The binder covered a run of strands and an adjoining loop on septation protein SpoVG from an unclassified Candidatus Omnitrophota bacterium, a surface mixing charged and hydrophobic side chains. All structures and outcomes here were computed predictions, and none came from an experiment.

Target: MLNFTVKRLYRFDGEGSLKAIADVAIGEEFLVKGFRVVEGKKGIFVSGPQQAGNDGKWYPTAYPLNDEIKKELEKVVMEAFGNGE

Starting antibody Fv: VH: QVQLVQSGGEVKKPGASVKVSCKASGYDEDYYSISWVRQAPGQGLEWMGWIRVGDGAIKYAQKVQGRVSMTIDTHTSTANMELRSLRSDDTAVYYCAKYYTLTDESGRTWDKMVWGQGTTVTVSS VL: DVVMTQSPLSLPVTLGQPASISCRSSQSLLSSSGVTYLSWFQQRPGQSPRRLIYKVSNRSSGVPDRFSGSGSGTDFTLKISRVEAEDVGVYYCMQNLEFPYTFGGGTKVEIK

Co-folded model of the target and the binder:
Amino acid sequence: MLNFTVKRLYRFDGEGSLKAIADVAIGEEFLVKGFRVVEGKKGIFVSGPQQAGNDGKWYPTAYPLNDEIKKELEKVVMEAFGNGE
Amino acid sequence: QVQLVQSGGEVKKPGASVKVSCKASGYDEDYYSISWVRQAPGQGLEWMGWIRVGDGAIKYAQKVQGRVSMTIDTHTSTANMELRSLRSDDTAVYYCAKYYTLTDESGRTWDKMVWGQGTTVTVSS
Amino acid sequence: DVVMTQSPLSLPVTLGQPASISCRSSQSLLSSSGVTYLSWFQQRPGQSPRRLIYKVSNRSSGVPDRFSGSGSGTDFTLKISRVEAEDVGVYYCMQNLEFPYTFGGGTKVEIK
């Protein structure tokens, strides 16, 4: 299982769906910036980094390739988000 | 450590526009917001809006909606606020404030807020 | 807009004595995530504002421990345990739960 570590988490003030942006290290050797903590209709969730395309749509730039890794990544980011409040 | 230096004061006529700049010196964080707050002579503080580095979100107070534009140039660490169609009741000191909240790897959280020195804008005929 | 009401408007104080400033919001400042978004600012004569307290009771870096904040819901208090000459100025509460963010009308603290 890949090891995920939140190196930094920037919190945003006030109301809005974007609650935080986190930079996550993979295996303590590779940093992926821009994981988003988002308040959606069904609660708070983690969204991966995205880049706008020429068509105005957003495209993920880094994402887990299976559900087990996705759940572990979300768990680590959500724990970091909860610890600082 | 970080300082915000604002552009100099300005005298404008009604109907003109003003652009106030706010330049950060020192190390910049990856994600933060810049708020603009004004204070009319002898009055309290009034929030005008903010712009966020991270997702590019912008919020303006409804009172100035349609007349204000806020931008950030991250290469020069300079924020700008433009207020158009000036009126005499726009006479005020305009402040920028930079804010972020960071939680580090150990789970420790700290906040930082830094204010510029203010820019006096006088609107008179 | 959330209306922030401060009292008193003017607060003459004696050096070394405690001072207390009240702030009341027109609606609860408690967010759905359990955080209350109420800040206190100080503006000394001729200076920019500075933040003293955020999230009700958290003292900003460099703010002396004689300043403390408390409260919940719609009622908040800033206390100065022992007023010093440098504490002269205008104090503002601010909510940053809902746009537009709004300040109280200010409380002018003066030495008797």

Numbering runs sequentially along each chain, and residues not marked heavy or light belong to the target. Each mutant was built on the incumbent, the best design so far.

## Mutant 1

Heavy p.Arg52Pro + p.Leu102Phe + p.Glu105Asn replaced residues touching, respectively, the target's Phe12, Arg8 and Tyr10, and Thr5 and Lys7. In silico, affinity fell. Heavy Asn105 kept the backbone hydrogen bond to Lys7 but lost the salt bridge, one possible cause among the three swaps.

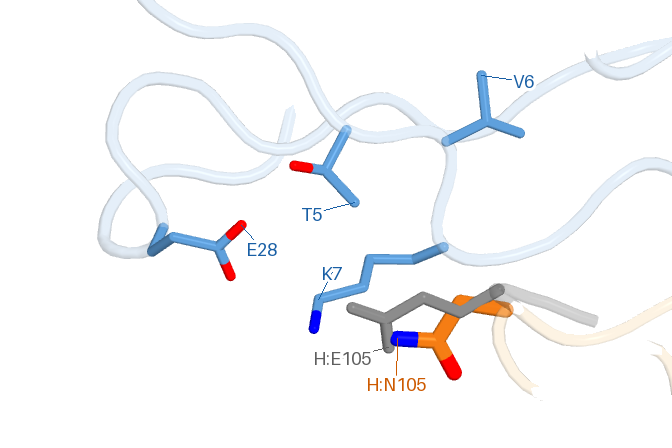
Heavy p.Glu105Asn near Thr5, Lys7 and Glu28, with the old side chain gray, the new orange and target residues blue. Throughout, dashed lines are the polar contacts of just the one model drawn; the description keeps to bonds found in a majority of the models.

## Mutant 2

Heavy p.Gly54Thr + light p.Tyr101Leu changed a CDR-H2 residue grazing Ile21 and Arg36 and a CDR-L3 residue grazing Gly14. Grafting them on loosened the predicted grip. Heavy Thr54 settled against Ile21, while light Leu101 lost touch. Losing glycine's backbone freedom may have hurt.

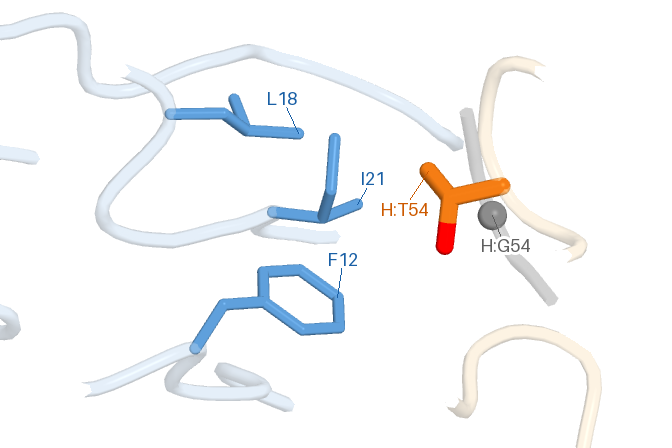
Heavy p.Gly54Thr near Phe12, Leu18 and Ile21.

## Mutant 3

Heavy p.Asp55Phe replaced a CDR-H2 acid resting on Leu18. Modelled binding trailed the incumbent's. The ring reached Ile21 and Arg36 as well, so extra contact was not enough; a small acid may better suit a site near arginine.

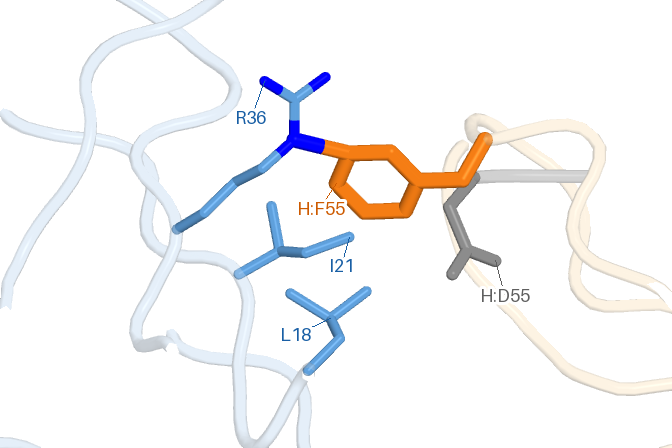
Heavy p.Asp55Phe near Leu18, Ile21 and Arg36.

## Mutant 4

Heavy p.Arg52Leu + p.Tyr99Phe + p.Glu105Thr altered contacts with Phe12, Asp13 and Lys7, respectively. The swaps appeared to compromise computed binding. The pose shifted, with heavy Leu52 moving to Leu18 and heavy Thr105 bonding to the Leu9 backbone. Releasing Lys7 may have let the loop slip.

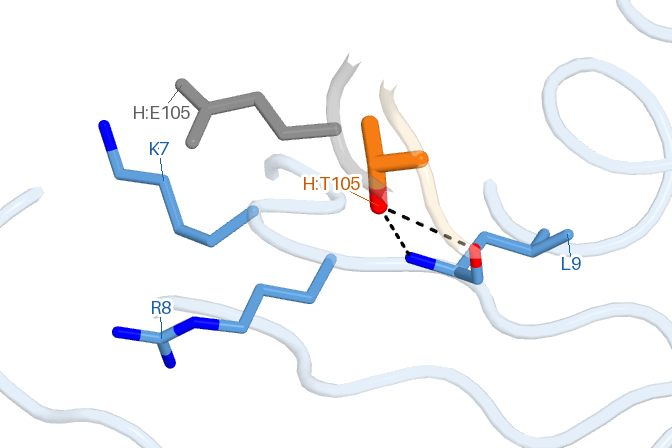
Heavy p.Glu105Thr near Lys7, Arg8 and Leu9, with the old binder laid onto the new pose.

## Mutant 5

Heavy p.Thr103Glu + p.Glu105Asp changed CDR-H3 residues bonded to Leu9 and Arg11, and to Lys7. The pair reduced predicted affinity. Both backbone bonds survived, and the acids formed salt bridges with Arg11 and Lys7. The shorter heavy Asp105 missed Thr5, but contacts hardly explained the decline.

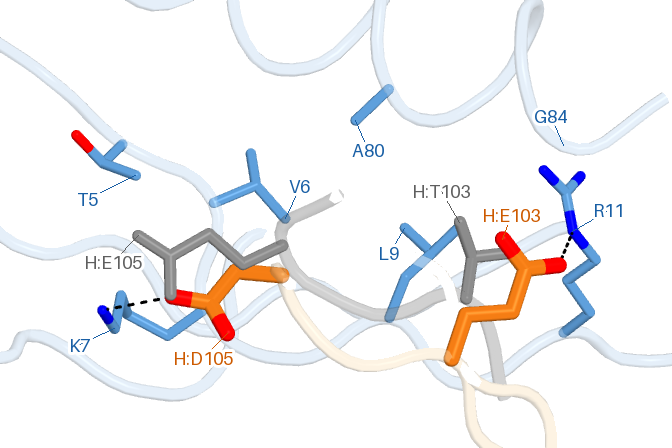
Heavy p.Thr103Glu + p.Glu105Asp near Thr5, Lys7, Leu9 and Arg11.

## Mutant 6

Heavy p.Arg52Tyr + p.Thr103Phe put rings in place of the arginine on Phe12 and the threonine bonded to Leu9 and Arg11. For this binder, they severely hindered predicted binding. No reliable pose emerged, so crowding could only be guessed at.

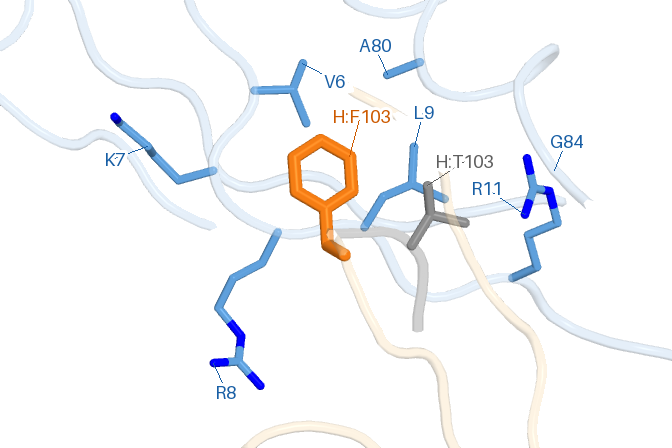
Heavy p.Thr103Phe near Leu9, Arg11 and Ala80.

## Mutant 7

Heavy p.Leu102Ile reshaped a CDR-H3 side chain lying against Arg8 and Tyr10. In silico, affinity rose, and this mutant became the incumbent. The same packing remained, while heavy Glu29 gained a salt bridge to Arg8 and heavy Arg52 bonded to the Glu15 backbone. Isoleucine's preference for extended backbones may have helped.

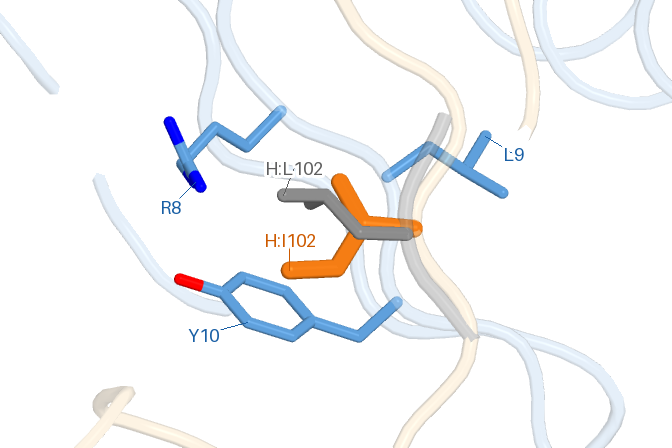
Heavy p.Leu102Ile near Arg8, Leu9 and Tyr10.

## Mutant 8

Heavy p.Trp110Arg replaced a CDR-H3 ring that only brushed Arg8. The modelled grip was essentially unchanged, and the incumbent stayed. Arginine found no lasting partner, suggesting a peripheral position.

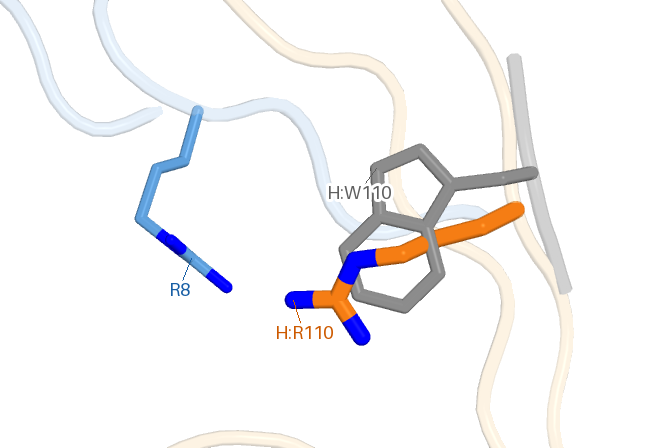
Heavy p.Trp110Arg near Arg8.

## Mutant 9

Light p.Lys55Leu removed a CDR-L2 lysine salt-bridged to Asp13. Predicted binding resembled that of the incumbent, which was kept. Leucine made no stable contact, but heavy Tyr99 and light Asn96 now hydrogen-bonded to Asp13, perhaps compensating.

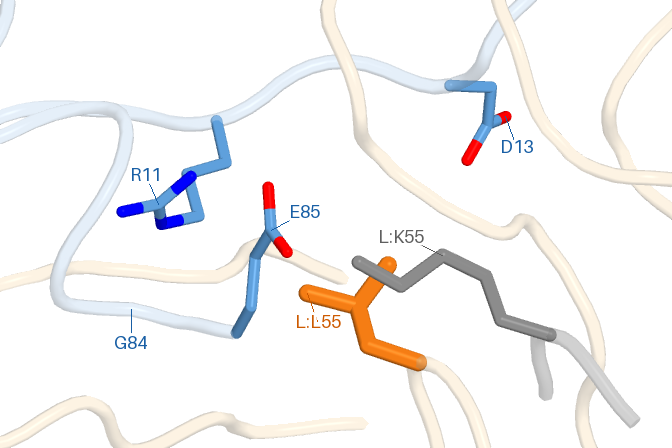
Light p.Lys55Leu near Arg11 and Asp13.

## Mutant 10

Heavy p.Tyr99His + p.Thr101Ile + p.Ile102Leu changed CDR-H3 residues touching, respectively, Glu15, Arg11, and Arg8 and Tyr10. Together they appeared to boost computed binding and were carried forward, undoing the earlier isoleucine swap. Heavy His99 lost contact, while heavy Ile101 kept the Arg11 backbone bond and extended its packing to Asp13. That broader cover may have helped, though it was never isolated.

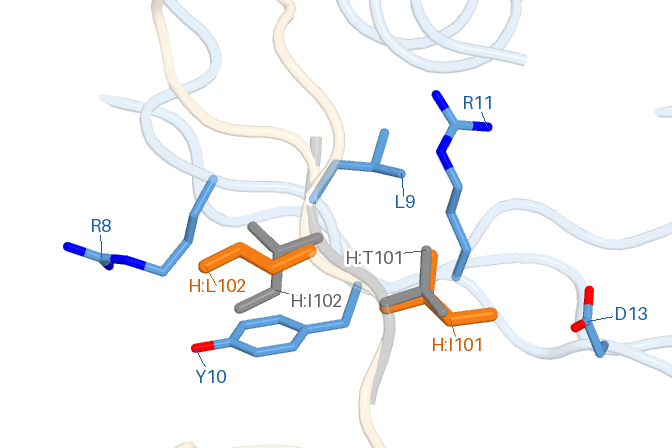
Heavy p.Thr101Ile + p.Ile102Leu near Arg8, Tyr10, Arg11 and Asp13.

## Mutant 11

Heavy p.Val53Thr + light p.Tyr101His altered a valine skimming Phe12 and a tyrosine now out of contact. The pair spared predicted affinity and was not adopted. Neither new residue engaged further, which probably explained the tie.

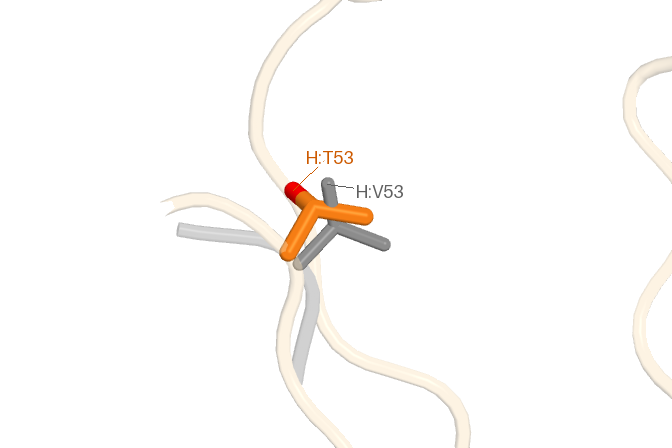
Heavy p.Val53Thr, with no target residue close enough to draw.

## Mutant 12

Heavy p.Thr103Trp + p.Glu105Tyr replaced the partners of Leu9 and Arg11, and of Thr5 and Lys7. They greatly hindered modelled binding. Tryptophan reached Val6, Ala80 and Asn83, and the backbone bonds held, but the Arg11 hydrogen bond and Lys7 salt bridge vanished. Bulk apparently could not replace them.

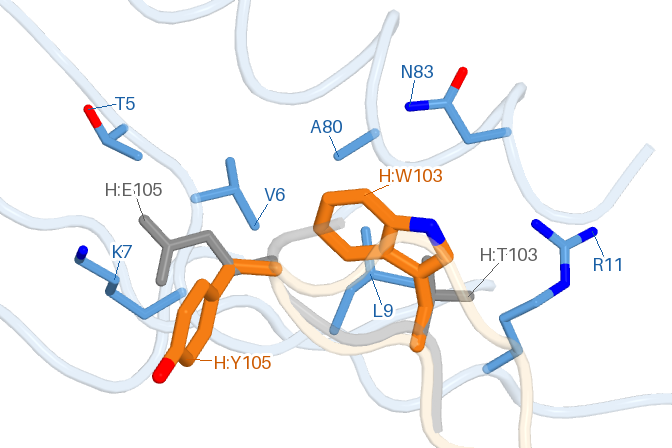
Heavy p.Thr103Trp + p.Glu105Tyr near Lys7, Leu9, Arg11 and Ala80.

## Mutant 13

Heavy p.Ala57Ile + light p.Ser33Lys lengthened CDR-H2 and CDR-L1 residues that had no persistent contact. In silico, affinity increased, giving a new incumbent. Heavy Ile57 lay against Glu15, heavy Lys59 gained a salt bridge to that acid, and light Lys33 paired with Glu39. Reaching these outlying acids probably helped, though neither swap was tried alone.

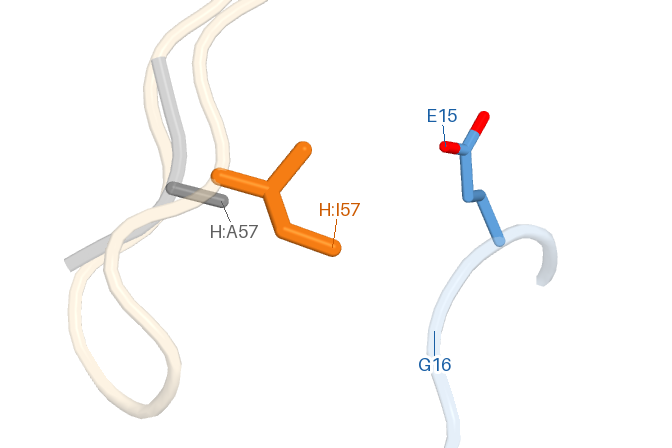
Heavy p.Ala57Ile near Glu15 and Gly16.

## Mutant 14

Heavy p.Asp55Arg reversed the charge beside Leu18. The predicted grip loosened sharply. Arginine found no partner, heavy Arg52 lost its bonds to the Asp13 and Glu15 backbones, and heavy Ile57 left Glu15. Repulsion from heavy Arg52 or the target's Arg36 may have unsettled the loop.

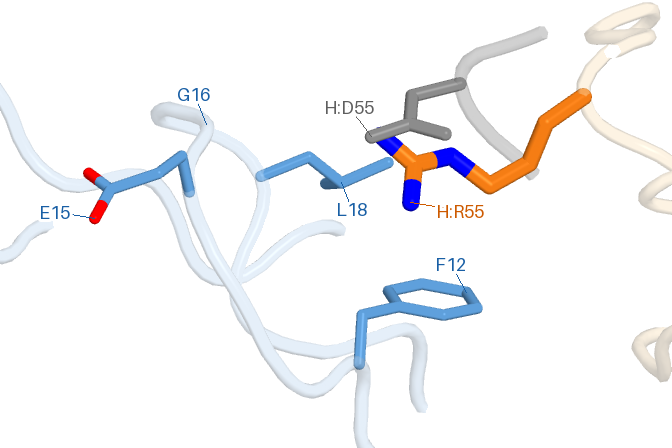
Heavy p.Asp55Arg near Phe12, Glu15 and Leu18.

## Mutant 15

Heavy p.Asp30Val + p.Tyr31Arg + light p.Tyr37Arg replaced an acid on Tyr10 paired with Lys33, a ring on Tyr10, Phe12 and Ile21, and a ring on Asp13. Computed binding fell behind the incumbent's. The arginines bridged to Asp23 and Asp13, but heavy Arg31 lost Phe12 and sat near the target's Lys33, now without its acidic partner. The new ion pairs seemingly did not repay those losses.

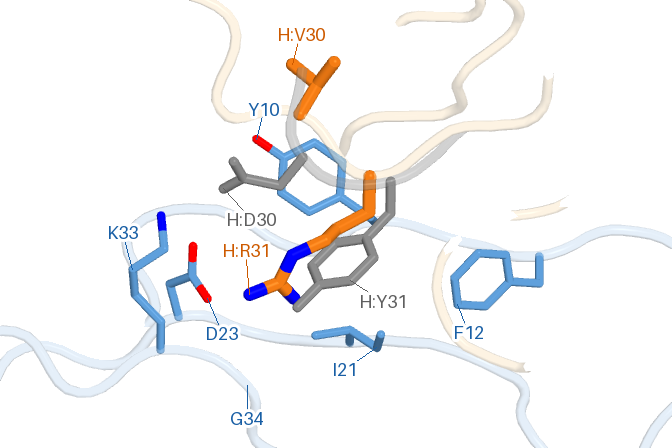
Heavy p.Asp30Val + p.Tyr31Arg near Tyr10, Phe12, Asp23 and Lys33.

## Mutant 16

Heavy p.Ile57Arg + light p.Tyr101His changed the isoleucine on Glu15 and a tyrosine clear of the target. They appeared neutral in the model and were dropped. Arginine bonded to the Glu15 backbone while heavy Lys59 lost its salt bridge, possibly an even trade.

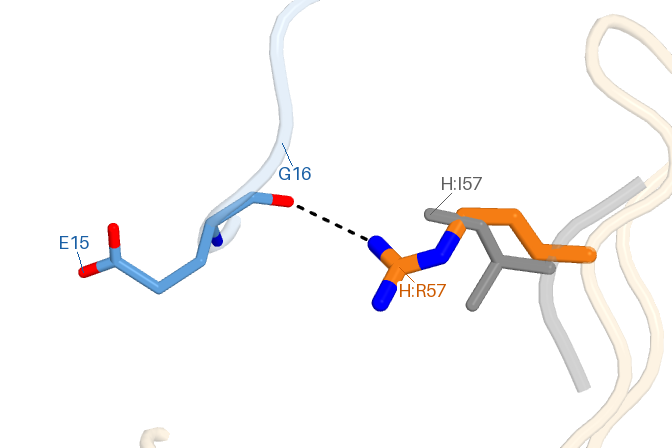
Heavy p.Ile57Arg near Glu15 and Gly16.

## Mutant 17

Heavy p.Asp55Leu gave the neighbor of Leu18 a hydrophobic side chain of similar size. It compromised predicted affinity. Leucine added contact with Phe12, but heavy Arg52 lost that ring and its Glu15 bond. With phenylalanine and arginine also faring worse, aspartate plausibly helped organize CDR-H2.

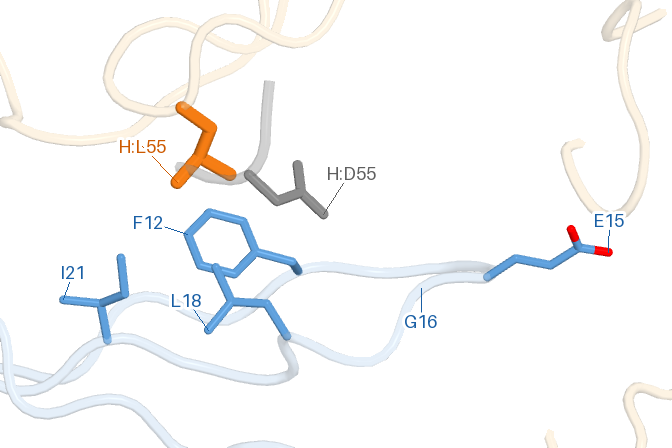
Heavy p.Asp55Leu near Phe12, Leu18 and Ile21.

## Mutant 18

Light p.Val35Thr added a hydroxyl to a CDR-L1 residue away from the target. It was binding-neutral in the prediction and was not kept. Threonine likewise made no contact, the likely reason.

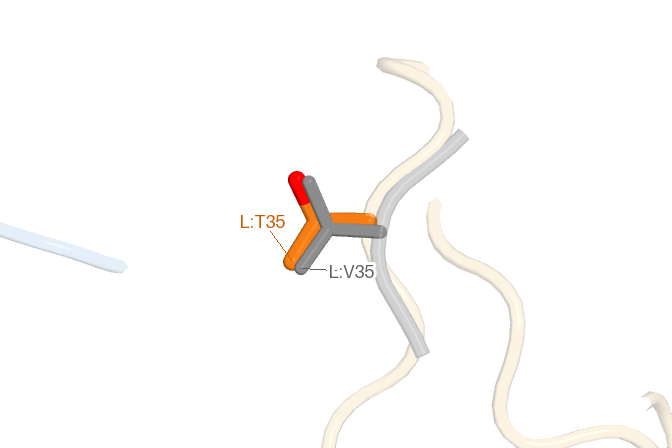
Light p.Val35Thr, with no target residue within drawing range.

## What the target wanted

The best design was mutant 13, carrying heavy p.Ala57Ile + p.Tyr99His + p.Thr101Ile + light p.Ser33Lys. It was predicted to bind far better than the start, with a confidently modelled interface.

Final design: VH: QVQLVQSGGEVKKPGASVKVSCKASGYDEDYYSISWVRQAPGQGLEWMGWIRVGDGIIKYAQKVQGRVSMTIDTHTSTANMELRSLRSDDTAVYYCAKHYILTDESGRTWDKMVWGQGTTVTVSS VL: DVVMTQSPLSLPVTLGQPASISCRSSQSLLSSKGVTYLSWFQQRPGQSPRRLIYKVSNRSSGVPDRFSGSGSGTDFTLKISRVEAEDVGVYYCMQNLEFPYTFGGGTKVEIK

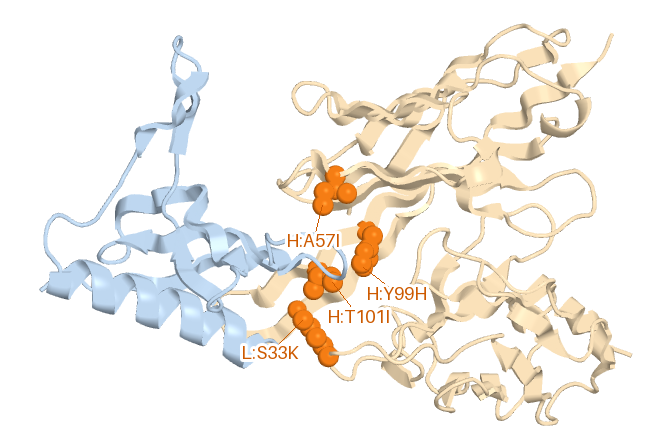
The final complex, with the target pale blue, the binder pale orange and side chains differing from the start as orange spheres.

The predictions favored a CDR-H3 whose heavy 101, 103 and 105 paired backbone to backbone with Arg11, Leu9 and Lys7. The preferred side chains were aliphatic at heavy 101 and 102, threonine at heavy 103 and glutamate at heavy 105, although only position 102 was varied alone.

Around this strand, the models favored keeping heavy Tyr31 on the patch of Tyr10, Phe12 and Ile21, heavy Asp30 by the target's Lys33, and heavy Arg52 across Phe12 and the following loop. The clearest single preference was aspartate at heavy 55. At the rim, the best design placed lysines by Glu15 and Glu39, and heavy 57 accepted isoleucine or arginine.

The predictions argued against positive or hydrophobic residues at heavy 55, and against combinations that put rings at heavy 103 or gave up the Lys7 salt bridge. Added contacts often failed to improve predicted binding when established ones were lost.